Side-chain replacements in a nanobody against a DinB-like protein

The target was a DinB-like domain-containing protein from Paenibacillus, possibly a single domain of the full protein. Its site was a largely helical surface of mixed charged and hydrophobic side chains, bordered by loops. All structures and binding outcomes described here were computed predictions, and none was measured experimentally.

Target sequence: MEIELEVIQSMLVKFKSEGKWTLQAISQLSEEDITWSPNQESNSIANLVAHIRGCVHSRIETIFYDIADSRDRDKEFEYGLKMSIEEAYNMTKESFDIIIQYLEHLSFNPNLLLSQPFTNRPLLYSVK

Starting nanobody (VHH) sequence: EVQLVESGGGVVQPGGSLRLSCAASGSTISGSIMAWYRQAPGKQRELVALIFSSGNALSADSVKGRFTISRVNAKDTVYLQMNSLRPEDTALYYCYMLLITPYTIEDYWGQGTLVTVSS

The two are predicted to dock like this:
Amino acid sequence: MEIELEVIQSMLVKFKSEGKWTLQAISQLSEEDITWSPNQESNSIANLVAHIRGCVHSRIETIFYDIADSRDRDKEFEYGLKMSIEEAYNMTKESFDIIIQYLEHLSFNPNLLLSQPFTNRPLLYSVK
Amino acid sequence: EVQLVESGGGVVQPGGSLRLSCAASGSTISGSIMAWYRQAPGKQRELVALIFSSGNALSADSVKGRFTISRVNAKDTVYLQMNSLRPEDTALYYCYMLLITPYTIEDYWGQGTLVTVSS
């Protein structure tokens, strides 16, 4: 109980801070910077932003909040995916907002950390 | 300074309806996430519903289909429409605001408004 709460509170502080810094970094980019990729095998910033938003949707919104799955994973890795600064900013902001609200929920119900997808979720990452 | 003031709580019979309001002052709610939490006596505070700056909303399973969160950014106000109320919905209801920008992190809690559902 107390250990789980300390972990959750530490993650809350971390994600709020990282949210601020990540939004600051995105705000300094051009649309060309966001869509650029060195080759067809490398992800652009647009790909990463879209992929993170999709992961948050499928792992938090769908699994924890029971929202219908609307993820298009293939589009997240589309070579040449275009994304405006505003789109990148809004997707990133939504990702952090959702993660932080999930952690706030867990901070009031820390037993859920042991019995919910956060601690028992299957490993499904393409990178892994 | 930012303040969140809840209103609309009261005593209602099972099956009744209430609409809670949360008015923000000292800041705009545009760009923020807004949420309603509740805490019954002897229980942990729990999320009831939340609404993102986009207008997309989530609600807890226990209230899904009965409660609806909405926001009117022009009024800096968020609402919780509570229908088909049950005794287990009796709680102190809190408004919560979170705004993260490139320059600031702002999070605020309201004082709470009491909802009592009794036969």

Residues were numbered sequentially along each chain, without an antibody numbering scheme. In the starting model, the binder's CDR3 lay across target K16 to Q24 and reached target E104. CDR1 and CDR2 met the target helix carrying K93, D97 and Q101, while framework residues covered target H105 and F108. Each mutant was made from and compared with the best design so far, called the reference.

Y103K, in CDR3, was predicted to weaken binding. The tyrosine had only grazed target K20, and the mutant could not be placed reliably on the target. Repulsion between the two lysines was a possible cause.

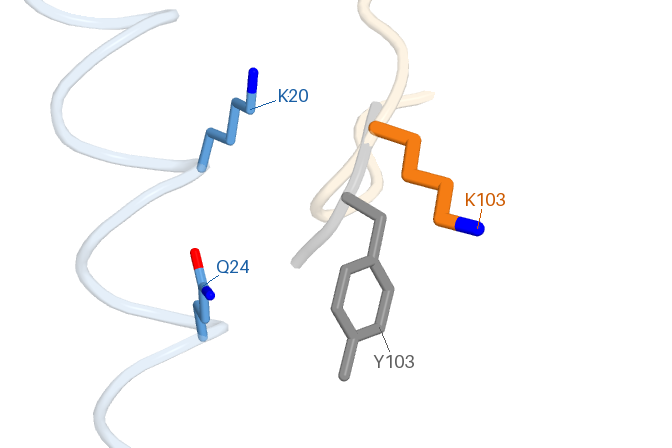
Y103K near target K20 and Q24, with the old side chain in gray, the new one in orange and target residues in blue. These views use one predicted model apiece and draw its polar contacts as dashes; the discussion ignores those that don't recur across predictions.

The neighbouring replacement P102K was predicted to weaken binding. The proline had rested against target L23, Q24 and Y89, and no dependable complex emerged with lysine. A flexible, charged chain probably suited this partly hydrophobic patch less than a compact ring that also stiffened the loop.

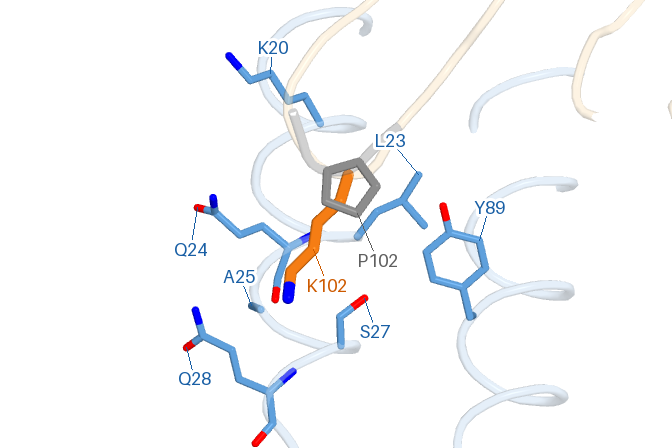
P102K laid onto the reference pose, with target residues including L23, Q24 and Y89.

Shortening a CDR3 side chain with L98A was predicted to weaken binding. The leucine had packed against target I100, and the mutant's position on the target was uncertain. Alanine was probably too short to preserve that hydrophobic contact.

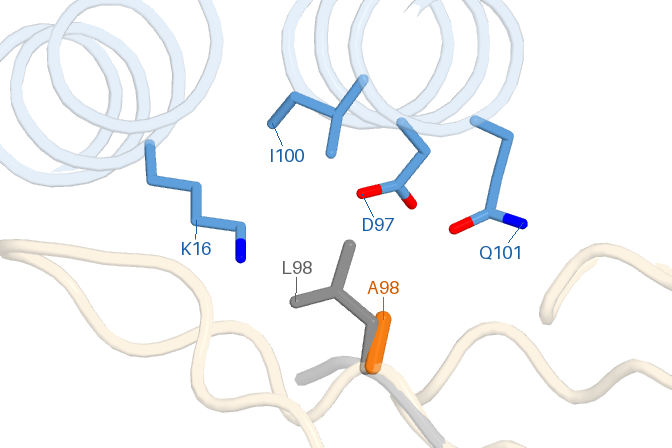
L98A laid onto the reference pose, with target K16, D97, I100 and Q101.

For T104Y, also in CDR3, the prediction was weaker binding. The threonine had made only marginal contact with target K20, and the mutant gave no trustworthy pose, so the contacts did not explain the result.

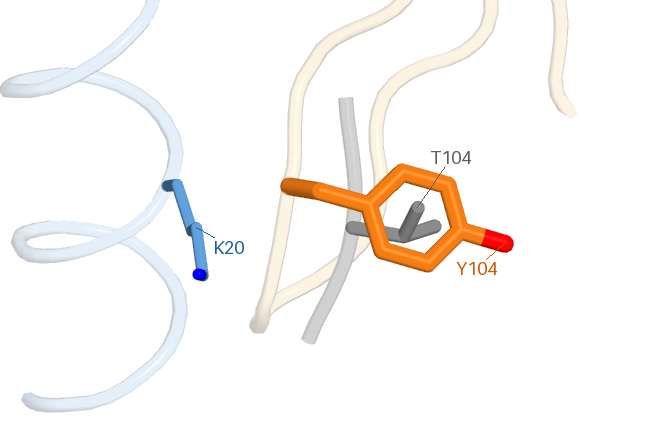
T104Y laid onto the reference pose beside target K20.

Y96H, at the base of CDR3, was predicted to strengthen binding, and this mutant became the reference. The tyrosine had hydrogen-bonded to target E104. Histidine instead packed against that glutamate and hydrogen-bonded to target Q101, suggesting that the smaller polar ring fitted better between these residues on successive helical turns.

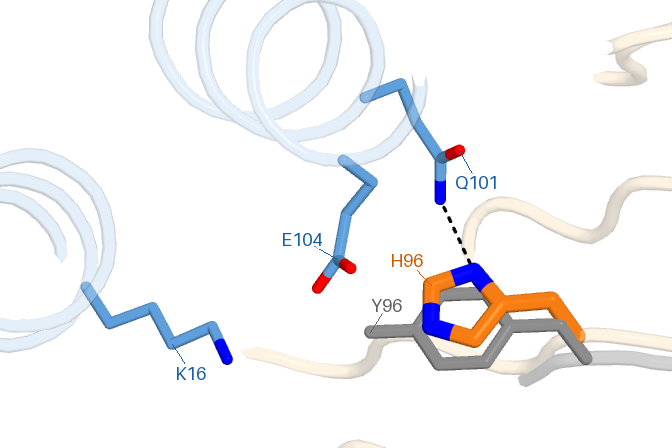
Y96H with target K16, Q101 and E104.

Y103A was predicted to strengthen binding and was carried forward. Like the tyrosine, alanine only brushed target K20, so no new contact accounted for the gain. A small, neutral residue may simply have been easier for CDR3 to accommodate at the interface rim than tyrosine or lysine.

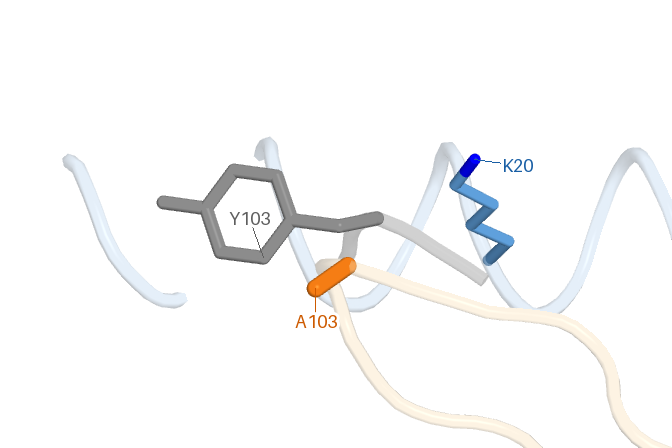
Y103A beside target K20.

In CDR1, I33R was predicted to weaken binding. The isoleucine had lain against target D97 and Q101. Arginine still touched target D97, hydrogen-bonded to target Q101 and formed a salt bridge with target E104. However, binder H96 lost its packing with target E104, binder D107 with target K16, and binder L50 with target L124. The long side chain may have disturbed its neighbours more than its own bonds repaid.

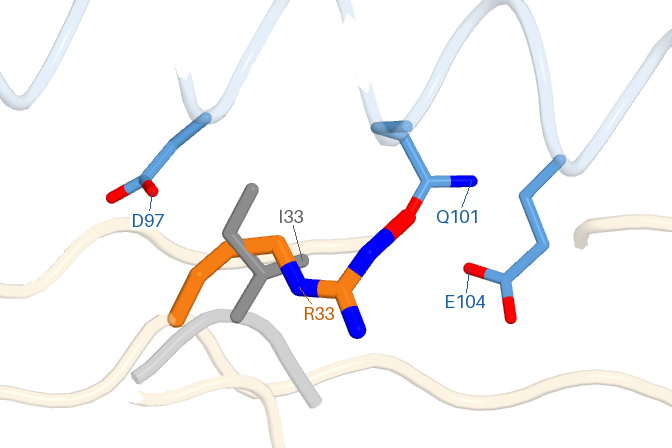
I33R with target D97, Q101 and E104.

At the same position, I33T was predicted to strengthen binding, and it joined the reference. Threonine stayed against target D97 and added a hydrogen bond to it, plausibly because a short side chain with a hydroxyl suited the carboxylate better than a hydrocarbon did. Binder Y37 gained a hydrogen bond to the backbone of target Q101, and binder Q44 reached target F108 and N109. Contacts with L124 and V127 in the target's C-terminal tail were lost.

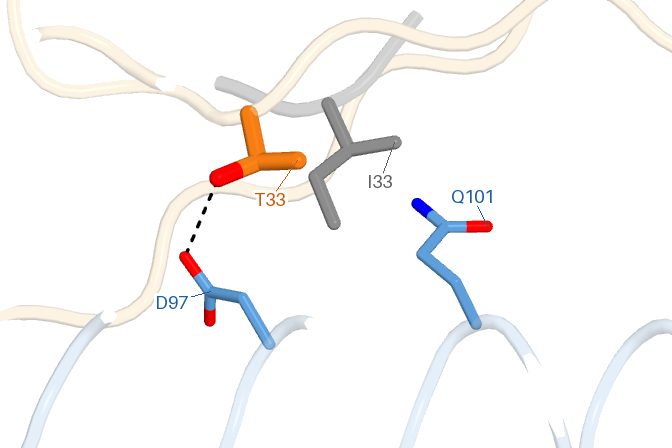
I33T with target D97 and Q101.

L50V, in CDR2, left predicted binding about the same and was not kept. Valine packed against target Q101 as leucine had. Elsewhere, gains such as a hydrogen bond from binder N56 to target E61 may have offset losses that included the bond from binder T33 to target D97.

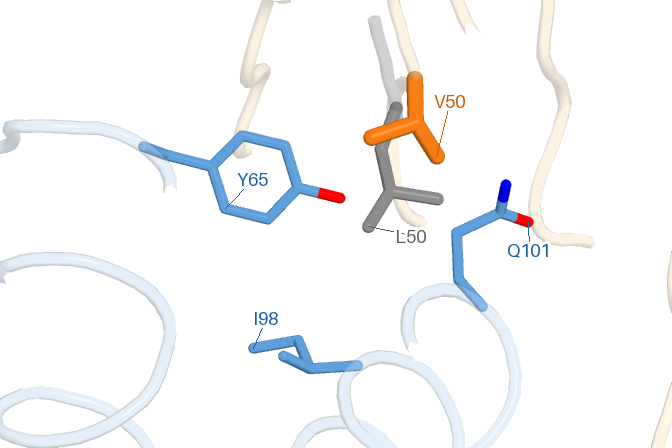
L50V with target Y65, I98 and Q101.

The double replacement L50Y+H96R was predicted to weaken binding greatly. Both original residues had contacted target Q101, the leucine by packing and the histidine through a hydrogen bond, and the mutant had no reliable placement. Two larger side chains may have crowded that glutamine, although the effect could not be assigned to either alone.

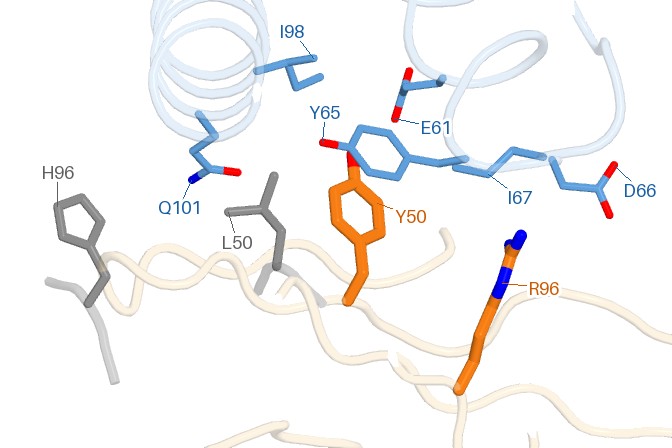
L50Y+H96R with target residues including E61, Y65, I98 and Q101.

G31S+N56R, spanning CDR1 and CDR2, was predicted to strengthen binding, and both replacements were retained. Serine kept the backbone hydrogen bond that glycine had made to target K93. Whereas the asparagine had scarcely reached target E94, arginine formed salt bridges with target E61 and E94, despite the like charge of target R53 nearby. Binder Q44 lost its packing with target F108 and N109, as did binder L58 with target I98. Charge pairing was a plausible source of the gain, but neither replacement was tested separately.

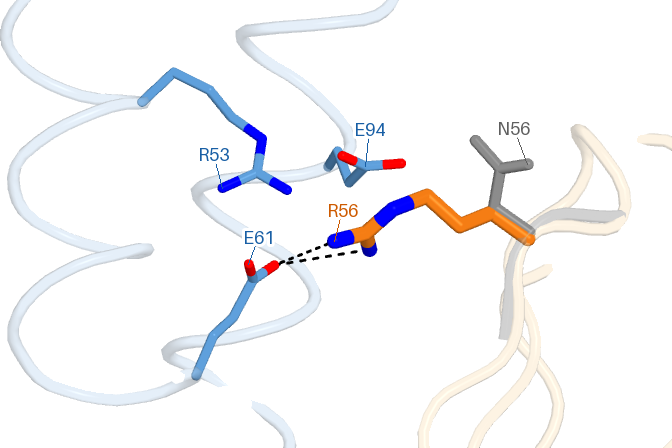
N56R with target R53, E61 and E94.

T33R was predicted to weaken binding sharply. Arginine again engaged target Q101 and E104, but the threonine's hydrogen bond and packing with target D97 disappeared, and the binder shifted on the target. Binder Y37 lost its hydrogen bonds to target Q101, and binder R45 its backbone hydrogen bond with target N109. As with I33R, the new salt bridge seemed to come at the expense of the surrounding interface.

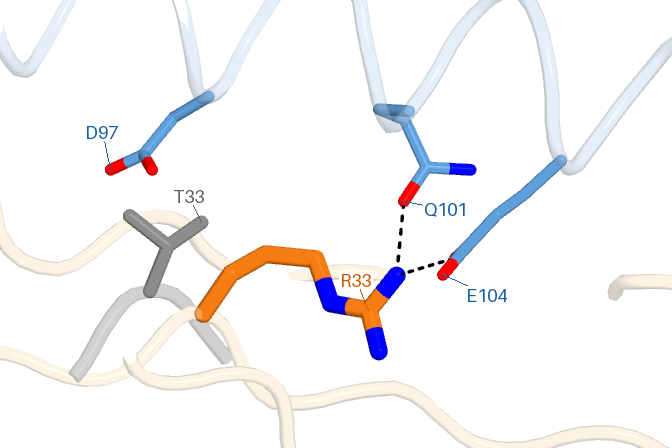
T33R with target D97, Q101 and E104.

With I105V in CDR3, predicted binding was essentially unchanged, and the reference stood. Both side chains lay against target K16 and K20, presumably along the hydrocarbon portions of the lysines. The extra carbon of isoleucine appeared to add little.

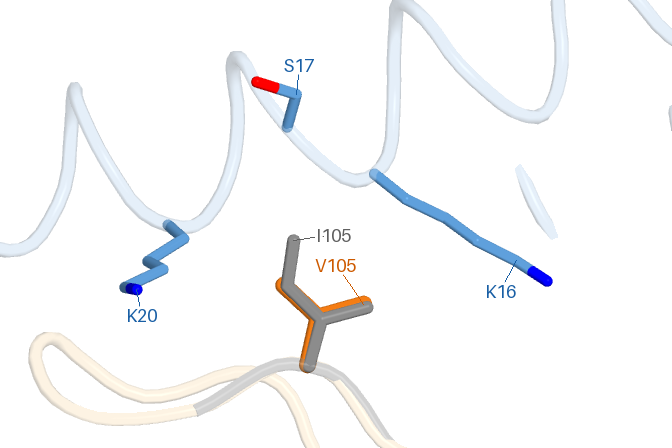
I105V with target K16, S17 and K20.

A103P was predicted to weaken binding by a large margin. Proline, like alanine, hardly met target K20, but contacts changed elsewhere in CDR3. Binder I100 lost its packing with target K16 and its backbone hydrogen bond with target K93, while binder P102 gained contact with target K20 but lost a backbone hydrogen bond with target Q24. Proline's restricted backbone probably distorted a loop shape that alanine allowed.

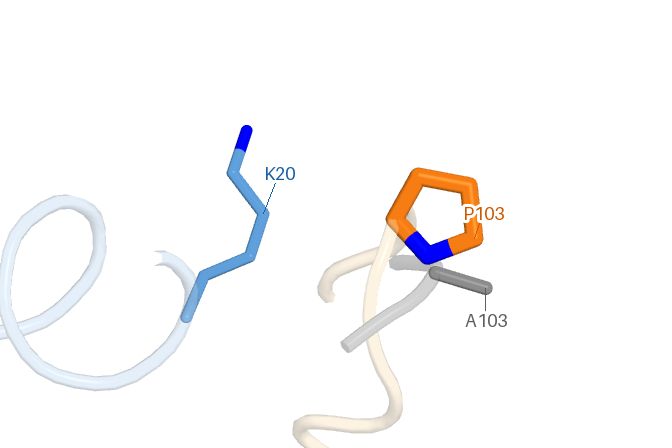
A103P beside target K20.

The CDR2 replacement F52H made little difference to predicted binding and was not adopted. Phenylalanine had covered target E94 and I98. Histidine stayed against the glutamate and hydrogen-bonded to its backbone, apparently an even trade for the hydrophobic contact with the isoleucine.

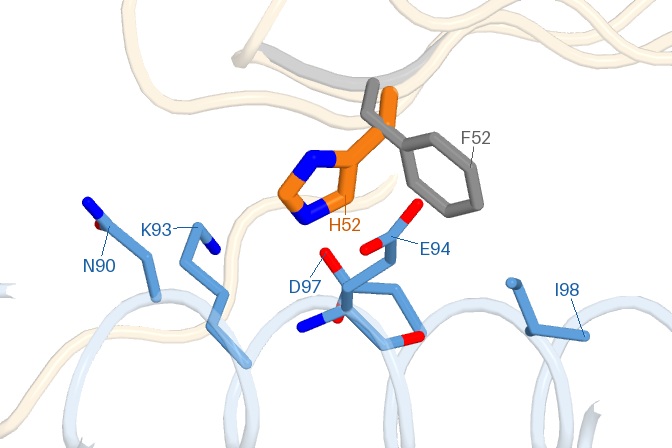
F52H with target residues including E94, D97 and I98.

Near the end of CDR3, D107L was predicted to weaken binding substantially. The aspartate had formed a salt bridge with target K16 while lying close to the like charge of target E104. Leucine could only pack against the lysine, and packing was also lost between binder Y37 and target E104 and between binder L47 and target F64 and Q101. The salt bridge was probably worth more than any relief from repulsion.

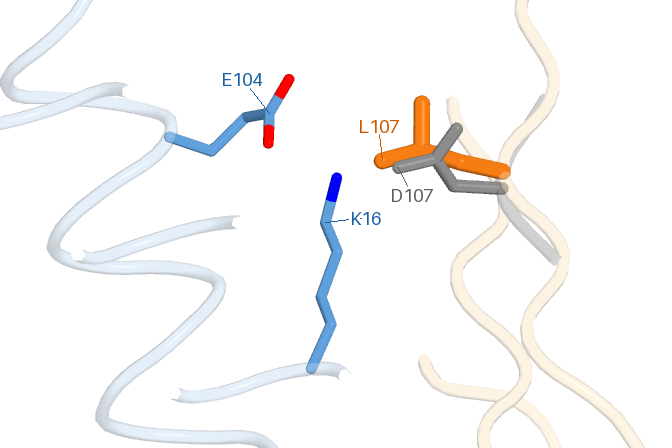
D107L with target K16 and E104.

S59G, at the end of CDR2, was predicted to weaken binding. The serine had only skimmed target Y65. Glycine formed a backbone-to-backbone hydrogen bond with target Y125, and binder L47 and A57 also contacted the target's tail. Meanwhile, binder T33 lost its packing with target D97, and binder Y37 its hydrogen bonds to target Q101. A more flexible backbone may have favored the tail at the cost of the central helix.

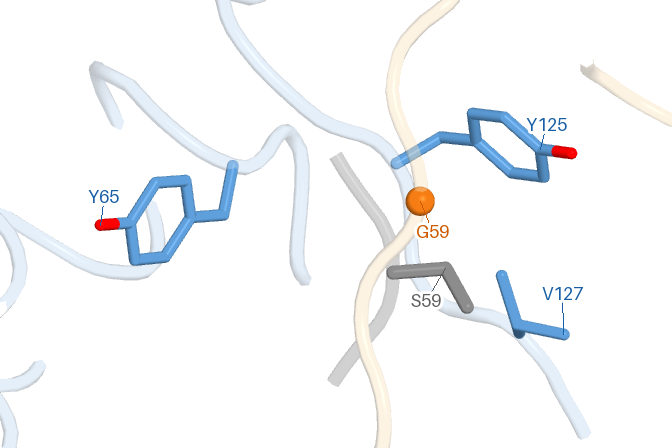
S59G with target Y65, Y125 and V127.

The best design overall therefore carried G31S+I33T+N56R+Y96H+Y103A. It was predicted to bind far more strongly than the starting nanobody, and its interface was modelled with confidence.

Final sequence: EVQLVESGGGVVQPGGSLRLSCAASGSTISSSTMAWYRQAPGKQRELVALIFSSGRALSADSVKGRFTISRVNAKDTVYLQMNSLRPEDTALYYCHMLLITPATIEDYWGQGTLVTVSS

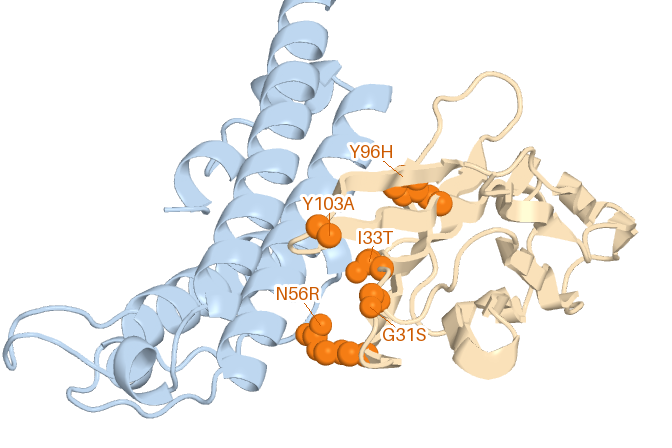
The final complex, with the target in pale blue, the binder in pale orange and side chains that differ from the start as orange spheres.

Taken together, the predictions favored modestly sized polar side chains facing the target's central helix: binder T33 against target D97, and binder H96 alongside Y37 against target Q101. They also favored complementary charges on either side, with binder D107 at target K16 and binder R56, tested only together with S31, between target E61 and E94. In CDR3, the preferred design kept binder L98 against target I100 and binder P102 against target L23 and Y89, with a small, neutral alanine at position 103. Binder I100 and the framework residues around target F64, H105 and F108 supplied further contacts but were never varied. Valine at binder position 50 or 105 and histidine at 52 were tolerated without benefit.

The predictions disfavored arginine at binder position 33, alanine at 98, lysine at 102, lysine or proline at 103, tyrosine at 104, leucine at 107, glycine at 59, and the bulky pairing of tyrosine at 50 with arginine at 96. An added salt bridge or tail contact was not favored when it displaced existing contacts along the target helix from D97 to E104.